Biochemist: The target is a DUF2528 domain-containing protein from Gammaproteobacteria: MSDSTATENAIKRYIVKDTWKDFEVTLEVDHSILTEERATMINEFWMDHDDRLDQENGNVVRAVIRLAGTSLINTFLDGGASFSDTSTGDYVSSSFHDEEGWGGTIAGSAYGWCGIRVIAADVEQPSFDDVALVEVAL

The starting antibody Fv, numbered sequentially along each chain, is: VH: QVQLQQWGAGLLKPSETLSLTCAVYGGFSKGSAYSWIRQPPGKGLEWIGEINSRRITTYNPSLKSRVTMSVDTSKNQFSLKVSSVTAADTAVYFCARDTWKPEDPAVWGKGTTVTVSS VL: QSVLTQPPSASGTPGQRVSISCSGSSSNIGGQYVWWYQQLPGTAPKLLIFNDDKRPSGVPDRFSGSKSGTSASLAISGLRSEDEADYYCAAFDSSLLAWVFGTGTKVTVL

The two are predicted to dock like this:
Amino acid sequence: MSDSTATENAIKRYIVKDTWKDFEVTLEVDHSILTEERATMINEFWMDHDDRLDQENGNVVRAVIRLAGTSLINTFLDGGASFSDTSTGDYVSSSFHDEEGWGGTIAGSAYGWCGIRVIAADVEQPSFDDVALVEVAL
Amino acid sequence: QVQLQQWGAGLLKPSETLSLTCAVYGGFSKGSAYSWIRQPPGKGLEWIGEINSRRITTYNPSLKSRVTMSVDTSKNQFSLKVSSVTAADTAVYFCARDTWKPEDPAVWGKGTTVTVSS
Amino acid sequence: QSVLTQPPSASGTPGQRVSISCSGSSSNIGGQYVWWYQQLPGTAPKLLIFNDDKRPSGVPDRFSGSKSGTSASLAISGLRSEDEADYYCAAFDSSLLAWVFGTGTKVTVL
């Protein structure tokens, strides 16, 4: 029982969810990596950083996690994504880390420089079955 | 196929700067990190640092004050400098490419022996 | 920097199974992938296991990795004379923000 380190579960799991429903991503964050300093660097790379910080009541780490989820959902809207397996999650995480502003990979780490790992996603594209054709007057 | 070839001066006097270069045949790849590792005679492996595709460097905290890594993308090379060397810096130095991708396993250079004389 | 601890040596006779432990903490093995390297005398390390338990192409299936909590293990089944080498575990440590290697285990084939 020598658990005086920051190892008392520095890893936490989050769901980032579209308020209109049916889009969500599950993230795992290592808070030993995603420090307040690193989160500030990430947040300030992107436009509107003060607004994001205000919306999270001055908590820049939460603002960055929410931003990561937002960015991932937007990426997935192009083709859809539905997964919960580790292999797909690690591949998605690597691609995400390599986007500008997220700091890149750390070799052998699923969390990257930013400390954020993608665990699952459910971003459904509408199918032909989900839409209807309605004629309207000119 | 990716292969690494490394070179640099192998014999140094105390206080000099160690300078090593590693060429990445096949080019730099996305999602990879490029690192230097050293091994003193008869001892274990010590990670020195890495540089990733976003040009973020991460250094071993015990060496950080003396170490600089750089990349020359036009030549597909990455380099190590260690300033103010002493006899404790005598080691075989390896360059490596590590990657997350399971289909693209880690590749190591053959090593460069560096000796710091008195 | 002995963050990851291995026994200094292990031995067996041809055909036996040898296991090498790697003891770490929640900031490394407990939260990060474990890698295993084989180093034959006078050569660069060679990757045997990545991502806890996966083998690169060309590594025989008699090498296997496993992980439980903050400890990892490399097993060599069907021990052969060419397996005589030094073996290192490695992991990223999220508290140090650095890669750490194990202390190394010399395997001797008797």
């Amino acid at each position: 029982m020598s658990d005086s380190t920051a190892t008392e579960n520095a890893i936490k799991r989050y769901i980032v969810k579209d308020t209109w429903k049916d889009f969500e991503v599950t993230l795992e964050v290592d808070h030993s990596i995603l420090t307040e300093e690193r989160a500030t660097m990430i947040n300030e790379f992107w436009m509107d950083h003060d607004d994001r910080l205000d919306q999270e009541n001055g908590n820049v780490v939460r603002a960055v996690i929410r931003l990561a989820g937002t960015s991932l959902i937007n990426t997935f809207l192009d083709g859809g994504a539905s997964f919960s397996d580790t292999s797909t999650g690690d591949y998605v995480s690597s691609s995400f880390h390599d986007e500008e502003g997220w700091g890149g990979t750390i070799a052998g780490s699923a969390y990257g420089w930013c400390g954020i790992r993608v665990i699952a996603a459910d971003v459904e594209q509408p199918s032909f079955d989900d839409v209807a054709l309605v004629e309207v007057a000119l | 196929q990716v292969q690494l070839q490394q070179w640099g001066a192998g014999l140094l006097k105390p206080s000099e700067t160690l300078s090593l270069t590693c060429a990445v045949y096949g080019g730099f790849s996305k999602g990879s990190a490029y690192s230097w590792i050293r091994q003193p005679p008869g001892k274990g492996l010590e990670w020195i640092g890495e540089i990733n595709s976003r040009r973020i460097t991460t250094y071993n905290p015990s060496l950080k004050s003396r170490v600089t890594m750089s990349v020359d993308t036009s030549k597909n090379q990455f380099s190590l400098k260690v300033s103010s060397v002493t006899a404790a810096d005598t080691a075989v130095y390896f360059c490596a490419r590590d990657t997350w991708k399971p289909e693209d396993p880690a590749v190591w250079g053959k090593g460069t022996t560096v000796t710091v004389s008195s | 920097q002995s963050v990851l601890t291995q026994p200094p040596s292990a031995s067996g006779t041809p055909g036996q199974r040898v296991s090498i432990s790697c003891s770490g903490s929640s900031s490394n093995i407990g939260g990060q992938y474990v890698w295993w390297y084989q180093q034959l005398p006078g050569t660069a390390p060679k990757l045997l296991i990545f991502n806890d338990d996966k083998r690169p192409s060309g590594v025989p299936d008699r090498f296997s990795g496993s992980k439980s909590g903050t400890s990892a293990s490399l097993a060599i089944s069907g021990l052969r004379s060419e397996d005589e080498a030094d073996y290192y575990c490695a992991a990223f440590d999220s508290s140090l923000l650095a890669w750490v290697f194990g202390t190394g285990t010399k395997v001797t084939v008797l």

All structures and binding effects here come from computation rather than measurement.

Would you keep or drop the candidate VH R54N + VH W100I + VL S95Q?

Structural biologist: Either way; predicted binding hardly shifts, so the start remains the parent sequence. VH Asn54 loses arginine's packing against target Asp98 and Glu100. VH Ile100 trades target Ser94 for Gly108, Ser109 and Ala110, and VL Gln95 hydrogen-bonds to target Thr7. Gains and losses may cancel.

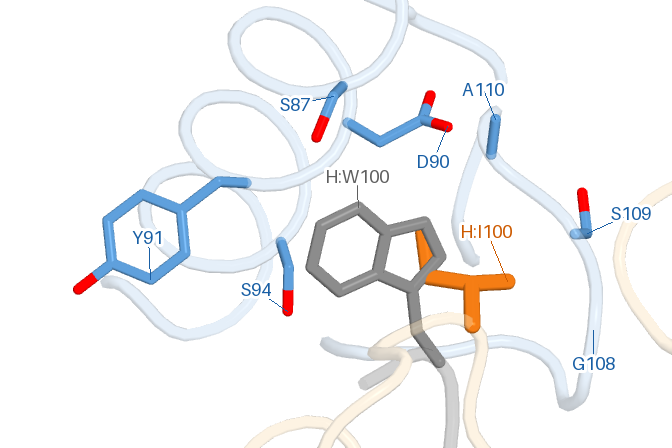
VH W100I, with the old side chain gray, the new one orange, and target residues including Asp90, Ser94 and Gly108 blue. Only one of the repeated predictions is pictured each time, with dashes for its possible hydrogen bonds; a bond that most other predictions lack is treated as absent in the text.

Biochemist: What happens to binding with VL L97F?

Structural biologist: It is predicted to improve, and this becomes the parent sequence. Leucine touches only target Ile33, whereas phenylalanine also reaches Arg38, Ile106 and Trp113. The ring probably covers this largely hydrophobic patch more fully.

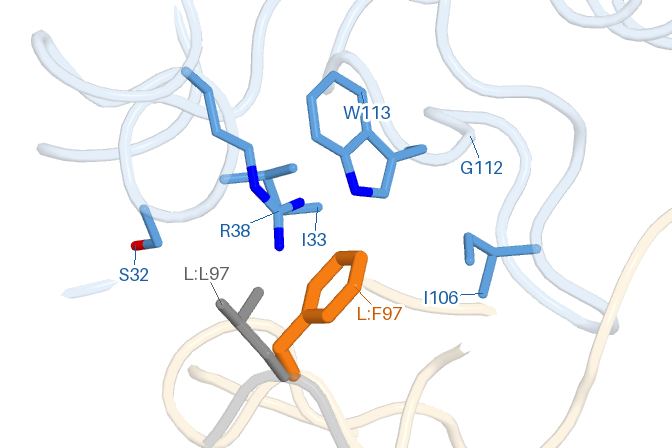
VL L97F beside target Ile33, Arg38, Ile106 and Trp113.

Biochemist: Does VH N52S + VL F97E reduce the hold on the target?

Structural biologist: Yes, the predicted hold is greatly reduced, and no reliable pose emerges. Serine may be too short for VH Asn52's hydrogen bonds to the target backbone at Gly103 and Thr105, while glutamate brings charge to VL Phe97's greasy patch. Either could be responsible.

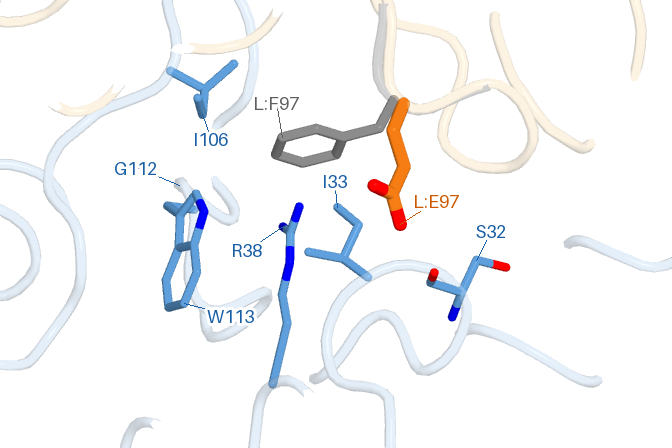
VL F97E overlaid on the parent's pose, near target Ile33, Ile106 and Trp113.

Biochemist: Does VH R54K + VL Y33N + VL W99S improve recognition?

Structural biologist: No, predicted recognition worsens sharply, with no trustworthy placement. In the parent sequence, VH Arg54 hydrogen-bonds to the target's Asp98 backbone, VL Tyr33 to its Asp90 and Arg117, and VL Trp99 to its Ala107 backbone. Shrinking both aromatics plausibly hollows out the interface, though lysine may contribute.

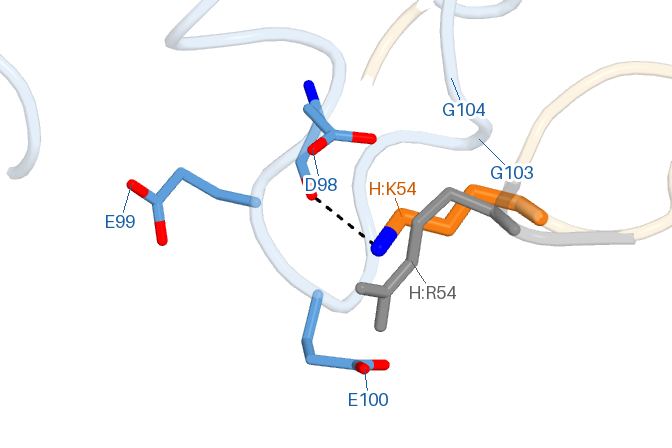
VH R54K with target Asp98, Glu100 and Gly103.

Biochemist: Would you keep VH W100H?

Structural biologist: Drop it; predicted binding suffers badly, and the pose becomes uncertain. The tryptophan rests against target Ser94. Since isoleucine is tolerated here alongside other substitutions, histidine's polarity may matter more than its smaller size.

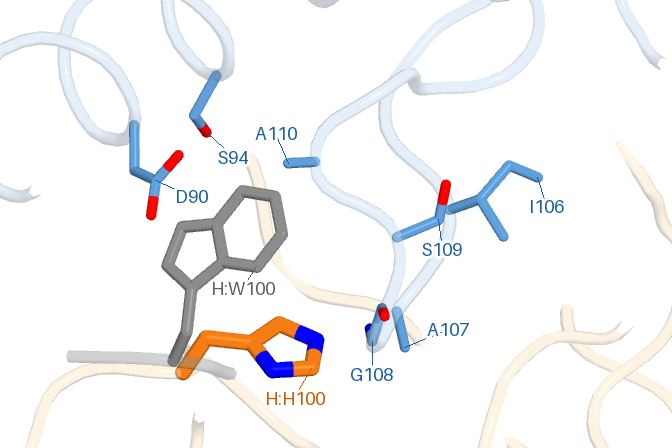
VH W100H superimposed on the parent's pose, near target Asp90, Ser94 and Ala107.

Biochemist: What happens if we go with VH R54Q + VH K101D + VL F97L?

Structural biologist: Predicted binding is roughly unchanged, so the parent sequence stays. VH Gln54 keeps arginine's hydrogen bond to the target's Asp98 backbone and adds backbone bonds at His97, Glu99 and Gly103. Perhaps offsetting that, VH Ser53 loses its bond to target Asp98, VH Asp101 gives up lysine's contact with target Tyr91, and VL Leu97 reaches only target Ile33.

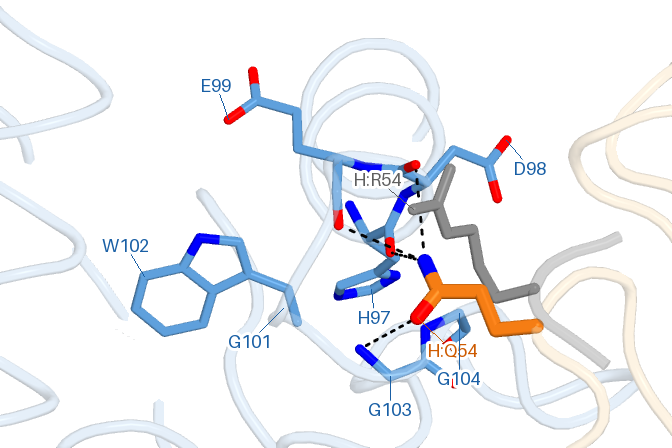
VH R54Q among target His97, Asp98, Glu99 and Gly103.

Biochemist: Does VH I56L + VH T58R + VH K101G loosen the hold?

Structural biologist: Yes, the modelled hold is far weaker, without a dependable pose. In the parent sequence, VH Ile56 lies against target Gly103 and Trp113, VH Thr58 grazes target Ile106, and VH Lys101 meets target Tyr91. Altered branching, a bulky charge or a more flexible loop could each disturb that fit.

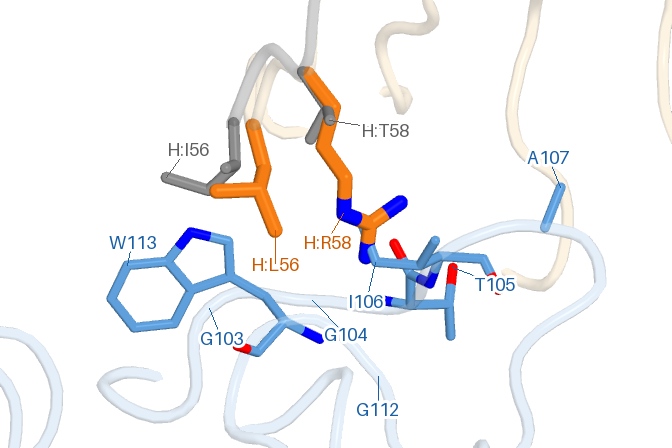
VH I56L + VH T58R overlaid on the parent's pose, near target Gly103, Ile106 and Trp113.

Biochemist: Does VH T58S + VL S94Y confer better recognition?

Structural biologist: No, computed recognition is much worse, and no convincing complex forms. VL Ser94 hydrogen-bonds to target Asp30 and touches Ile33, where tyrosine may be too long. VH Thr58 only brushes the target, making it a less likely cause, though still a possible one.

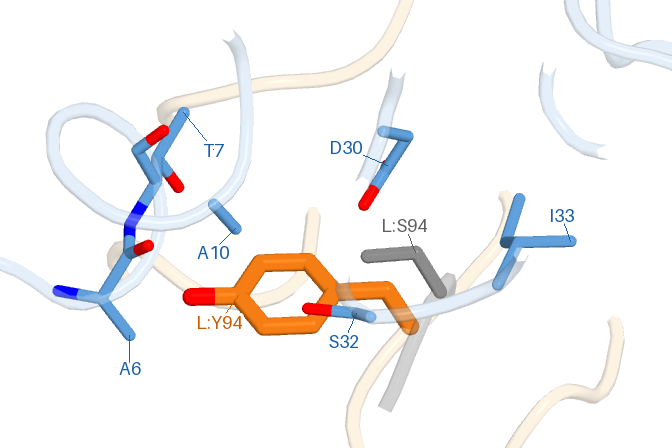
VL S94Y placed on the parent's pose, near target Thr7, Asp30 and Ile33.

Biochemist: Keep or drop VH R54Q + VL F97L + VL W99F?

Structural biologist: Keep it as the new parent sequence; predicted binding improves. VH Gln54 again bonds along the target backbone, and VL Leu97 retreats to target Ile33. VL Phe99 stays against target Gly108 but lacks tryptophan's bond to the Ala107 backbone. The earlier candidate with VH K101D in place of VL W99F only breaks even, so the smaller ring, the retained lysine or both may help.

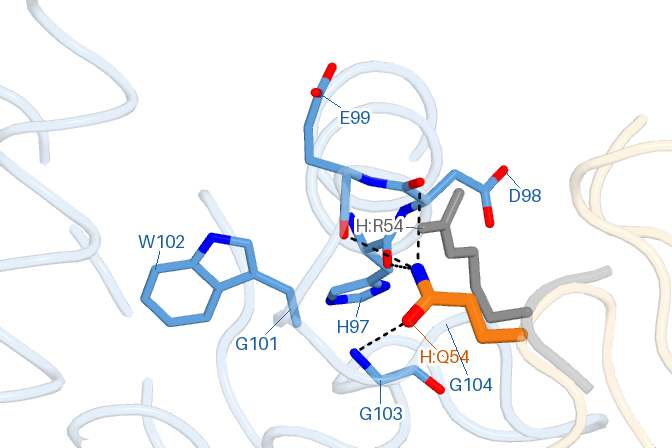
VH R54Q beside target His97, Asp98, Glu99 and Gly103.

Biochemist: What does VH A33V + VL S94H do to binding?

Structural biologist: Binding is expected to improve, and both substitutions join the parent sequence. VH Ala33 scarcely reaches target Ala107, whereas valine sits against Thr105. VL His94 preserves serine's contacts with target Asp30 and Ile33 and adds Thr7 and Ser32. Both seem to fill spare room, histidine without sacrificing the hydrogen bond.

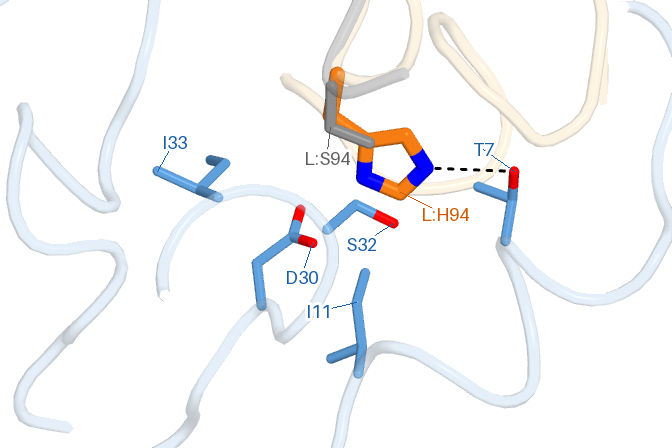
VL S94H with target Thr7, Asp30, Ser32 and Ile33.

Biochemist: Does VL Y33T weaken the hold?

Structural biologist: Yes, the predicted hold falls steeply. Tyrosine hydrogen-bonds to target Asp90 and Arg117 and lies against both, as well as Ala110. Threonine manages only a bond to the target's Gly108 backbone. It has a hydroxyl too, but apparently lacks the reach to deliver it to those charged residues.

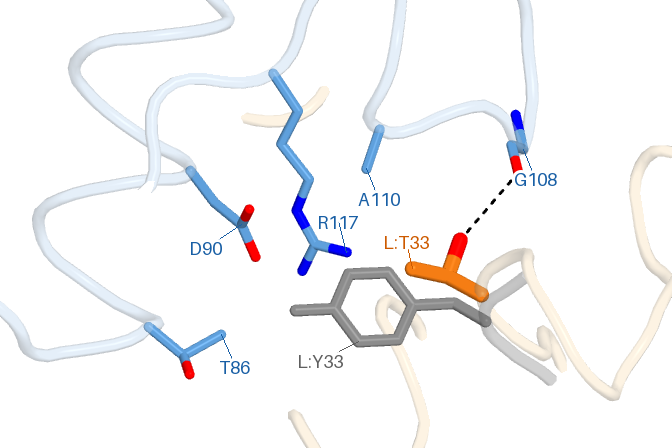
VL Y33T near target Asp90, Gly108, Ala110 and Arg117.

Biochemist: Is recognition improved by VL H94S + VL L96S?

Structural biologist: No, predicted recognition worsens. VL Ser94 retains only target Ile33, losing Thr7, Ser32 and the bond to Asp30. Neither side chain at VL position 96 makes lasting contact, so losing histidine is the likelier cause.

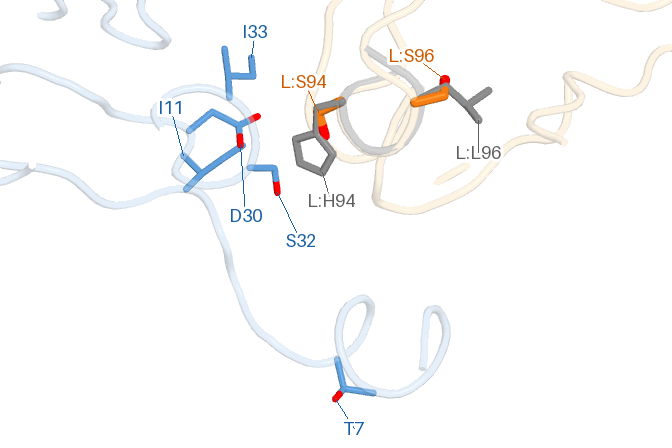
VL H94S + VL L96S with target Thr7, Asp30, Ser32 and Ile33.

Biochemist: Would you keep VL G31Y + VL F92T + VL L97Y?

Structural biologist: Drop it; modelled binding suffers heavily. VL Tyr31 gains a hydrogen bond to target Asp30, but VL Gln32 loses its own. VL Thr92 exchanges phenylalanine's packing against target Ile33, Ile106 and Ser109 for a backbone bond at Ala107, and VL Tyr97 loses leucine's contact with target Ile33. The new polar contacts probably cannot repay the lost hydrophobic ones.

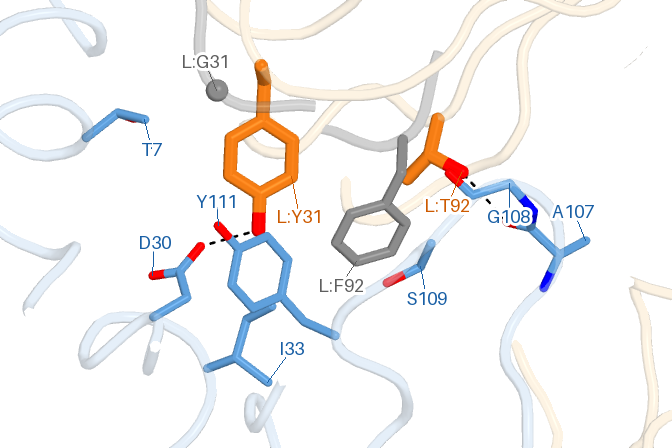
VL F92T + VL G31Y near target Asp30, Ile33, Ala107 and Tyr111.

Biochemist: What happens with VH Q54R + VL H94S + VL L96Q?

Structural biologist: Predicted binding gets much weaker. VH Arg54 lies against target Asp98 and Glu100 but makes none of glutamine's backbone bonds. VL Ser94 bonds to target Asp30 here, yet misses Thr7 and Ser32, and VL Gln96 has no stable partner. The drop exceeds that for VL H94S + VL L96S, suggesting that VH Gln54 matters.

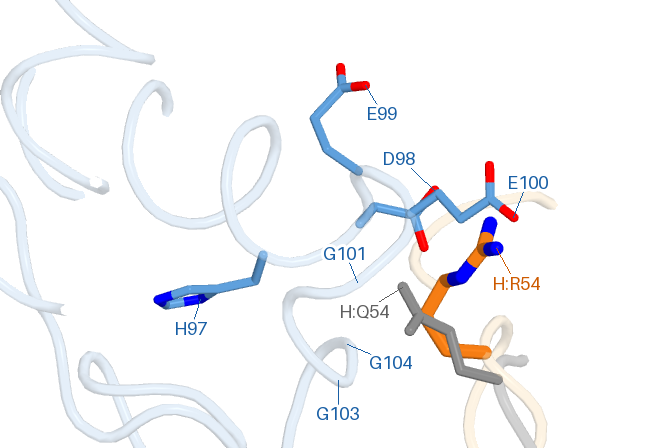
VH Q54R beside target His97, Asp98, Glu100 and Gly103.

Biochemist: Does VH E103M + VL H94S reduce the hold?

Structural biologist: Yes, the computed hold is reduced. Methionine cannot reproduce VH Glu103's hydrogen bond to target Tyr91, and VL Ser94 touches only target Ile33. The decline resembles that for VL H94S + VL L96S, so the glutamate's own contribution is unclear.

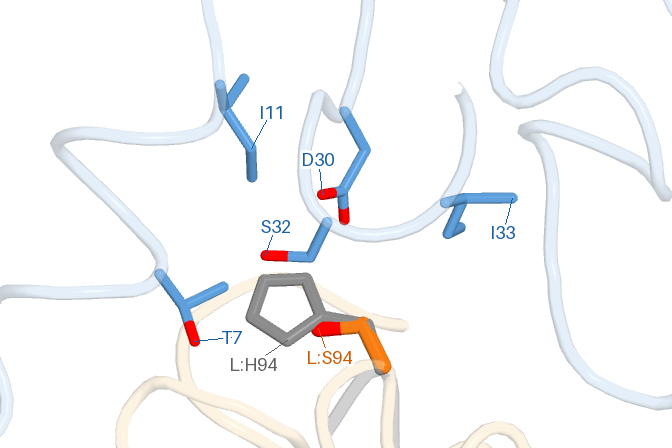
VL H94S among target Thr7, Asp30, Ser32 and Ile33.

Biochemist: Does VH G31M + VL G31R + VL Y33H improve recognition?

Structural biologist: No, predicted recognition is far worse. Where the glycines hardly engage, VH Met31 lies along the target's helix from Tyr91 to Asp98, and VL Arg31 forms a salt bridge with target Asp30. VL His33 keeps the bond to target Asp90 but loses Arg117 and Ala110. Given the result for VL Y33T, I suspect the missing tyrosine.

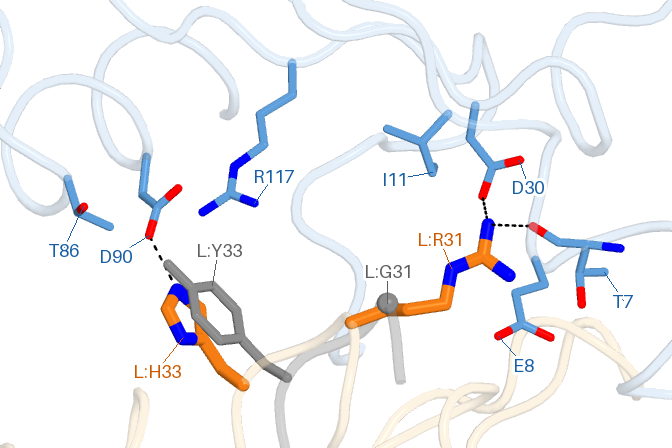
VL G31R + VL Y33H with target Thr7, Asp30, Asp90 and Arg117.

Biochemist: Which candidate is best overall?

Structural biologist: The one carrying VH A33V + VH R54Q + VL S94H + VL W99F, with VL position 97 back at leucine. It is predicted to bind far better than the start, with a confidently modelled interface: VH: QVQLQQWGAGLLKPSETLSLTCAVYGGFSKGSVYSWIRQPPGKGLEWIGEINSQRITTYNPSLKSRVTMSVDTSKNQFSLKVSSVTAADTAVYFCARDTWKPEDPAVWGKGTTVTVSS VL: QSVLTQPPSASGTPGQRVSISCSGSSSNIGGQYVWWYQQLPGTAPKLLIFNDDKRPSGVPDRFSGSKSGTSASLAISGLRSEDEADYYCAAFDHSLLAFVFGTGTKVTVL

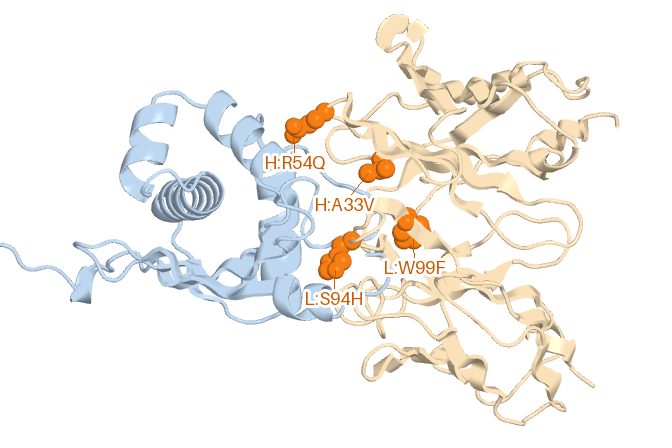
The whole final complex, with the target pale blue, the binder pale orange and side chains differing from the start as orange spheres.

Biochemist: What does this target want from a binder?

Structural biologist: The predictions favor hydrogen bonds to its backbone between His97 and Ala107, supplied by the amides of VH Asn52 and VH Gln54 and by VH Glu50. Around those, they favor hydrophobic side chains against the target's long loop: VH Val33, VH Ile56, VH Trp100, VL Trp35, VL Phe92 and VL Phe99. Target Asp90 and Arg117 suit the long, hydroxyl-tipped VL Tyr33, while target Asp30 suits hydrogen-bond donors such as VL Gln32 and VL His94. Beside target Ile33, VL position 97 should be nonpolar, with phenylalanine beating leucine in the only direct comparison.

The predictions argue most clearly against shortening VL Tyr33 or putting histidine at VH position 100. Less certainly, since the substitutions come in groups, they disfavor small polar residues at VL positions 92 and 99, glutamate at VL 97 and tyrosine at VL 94. Extra contacts at either chain's position 31 are not expected to make up for a lost aromatic anchor.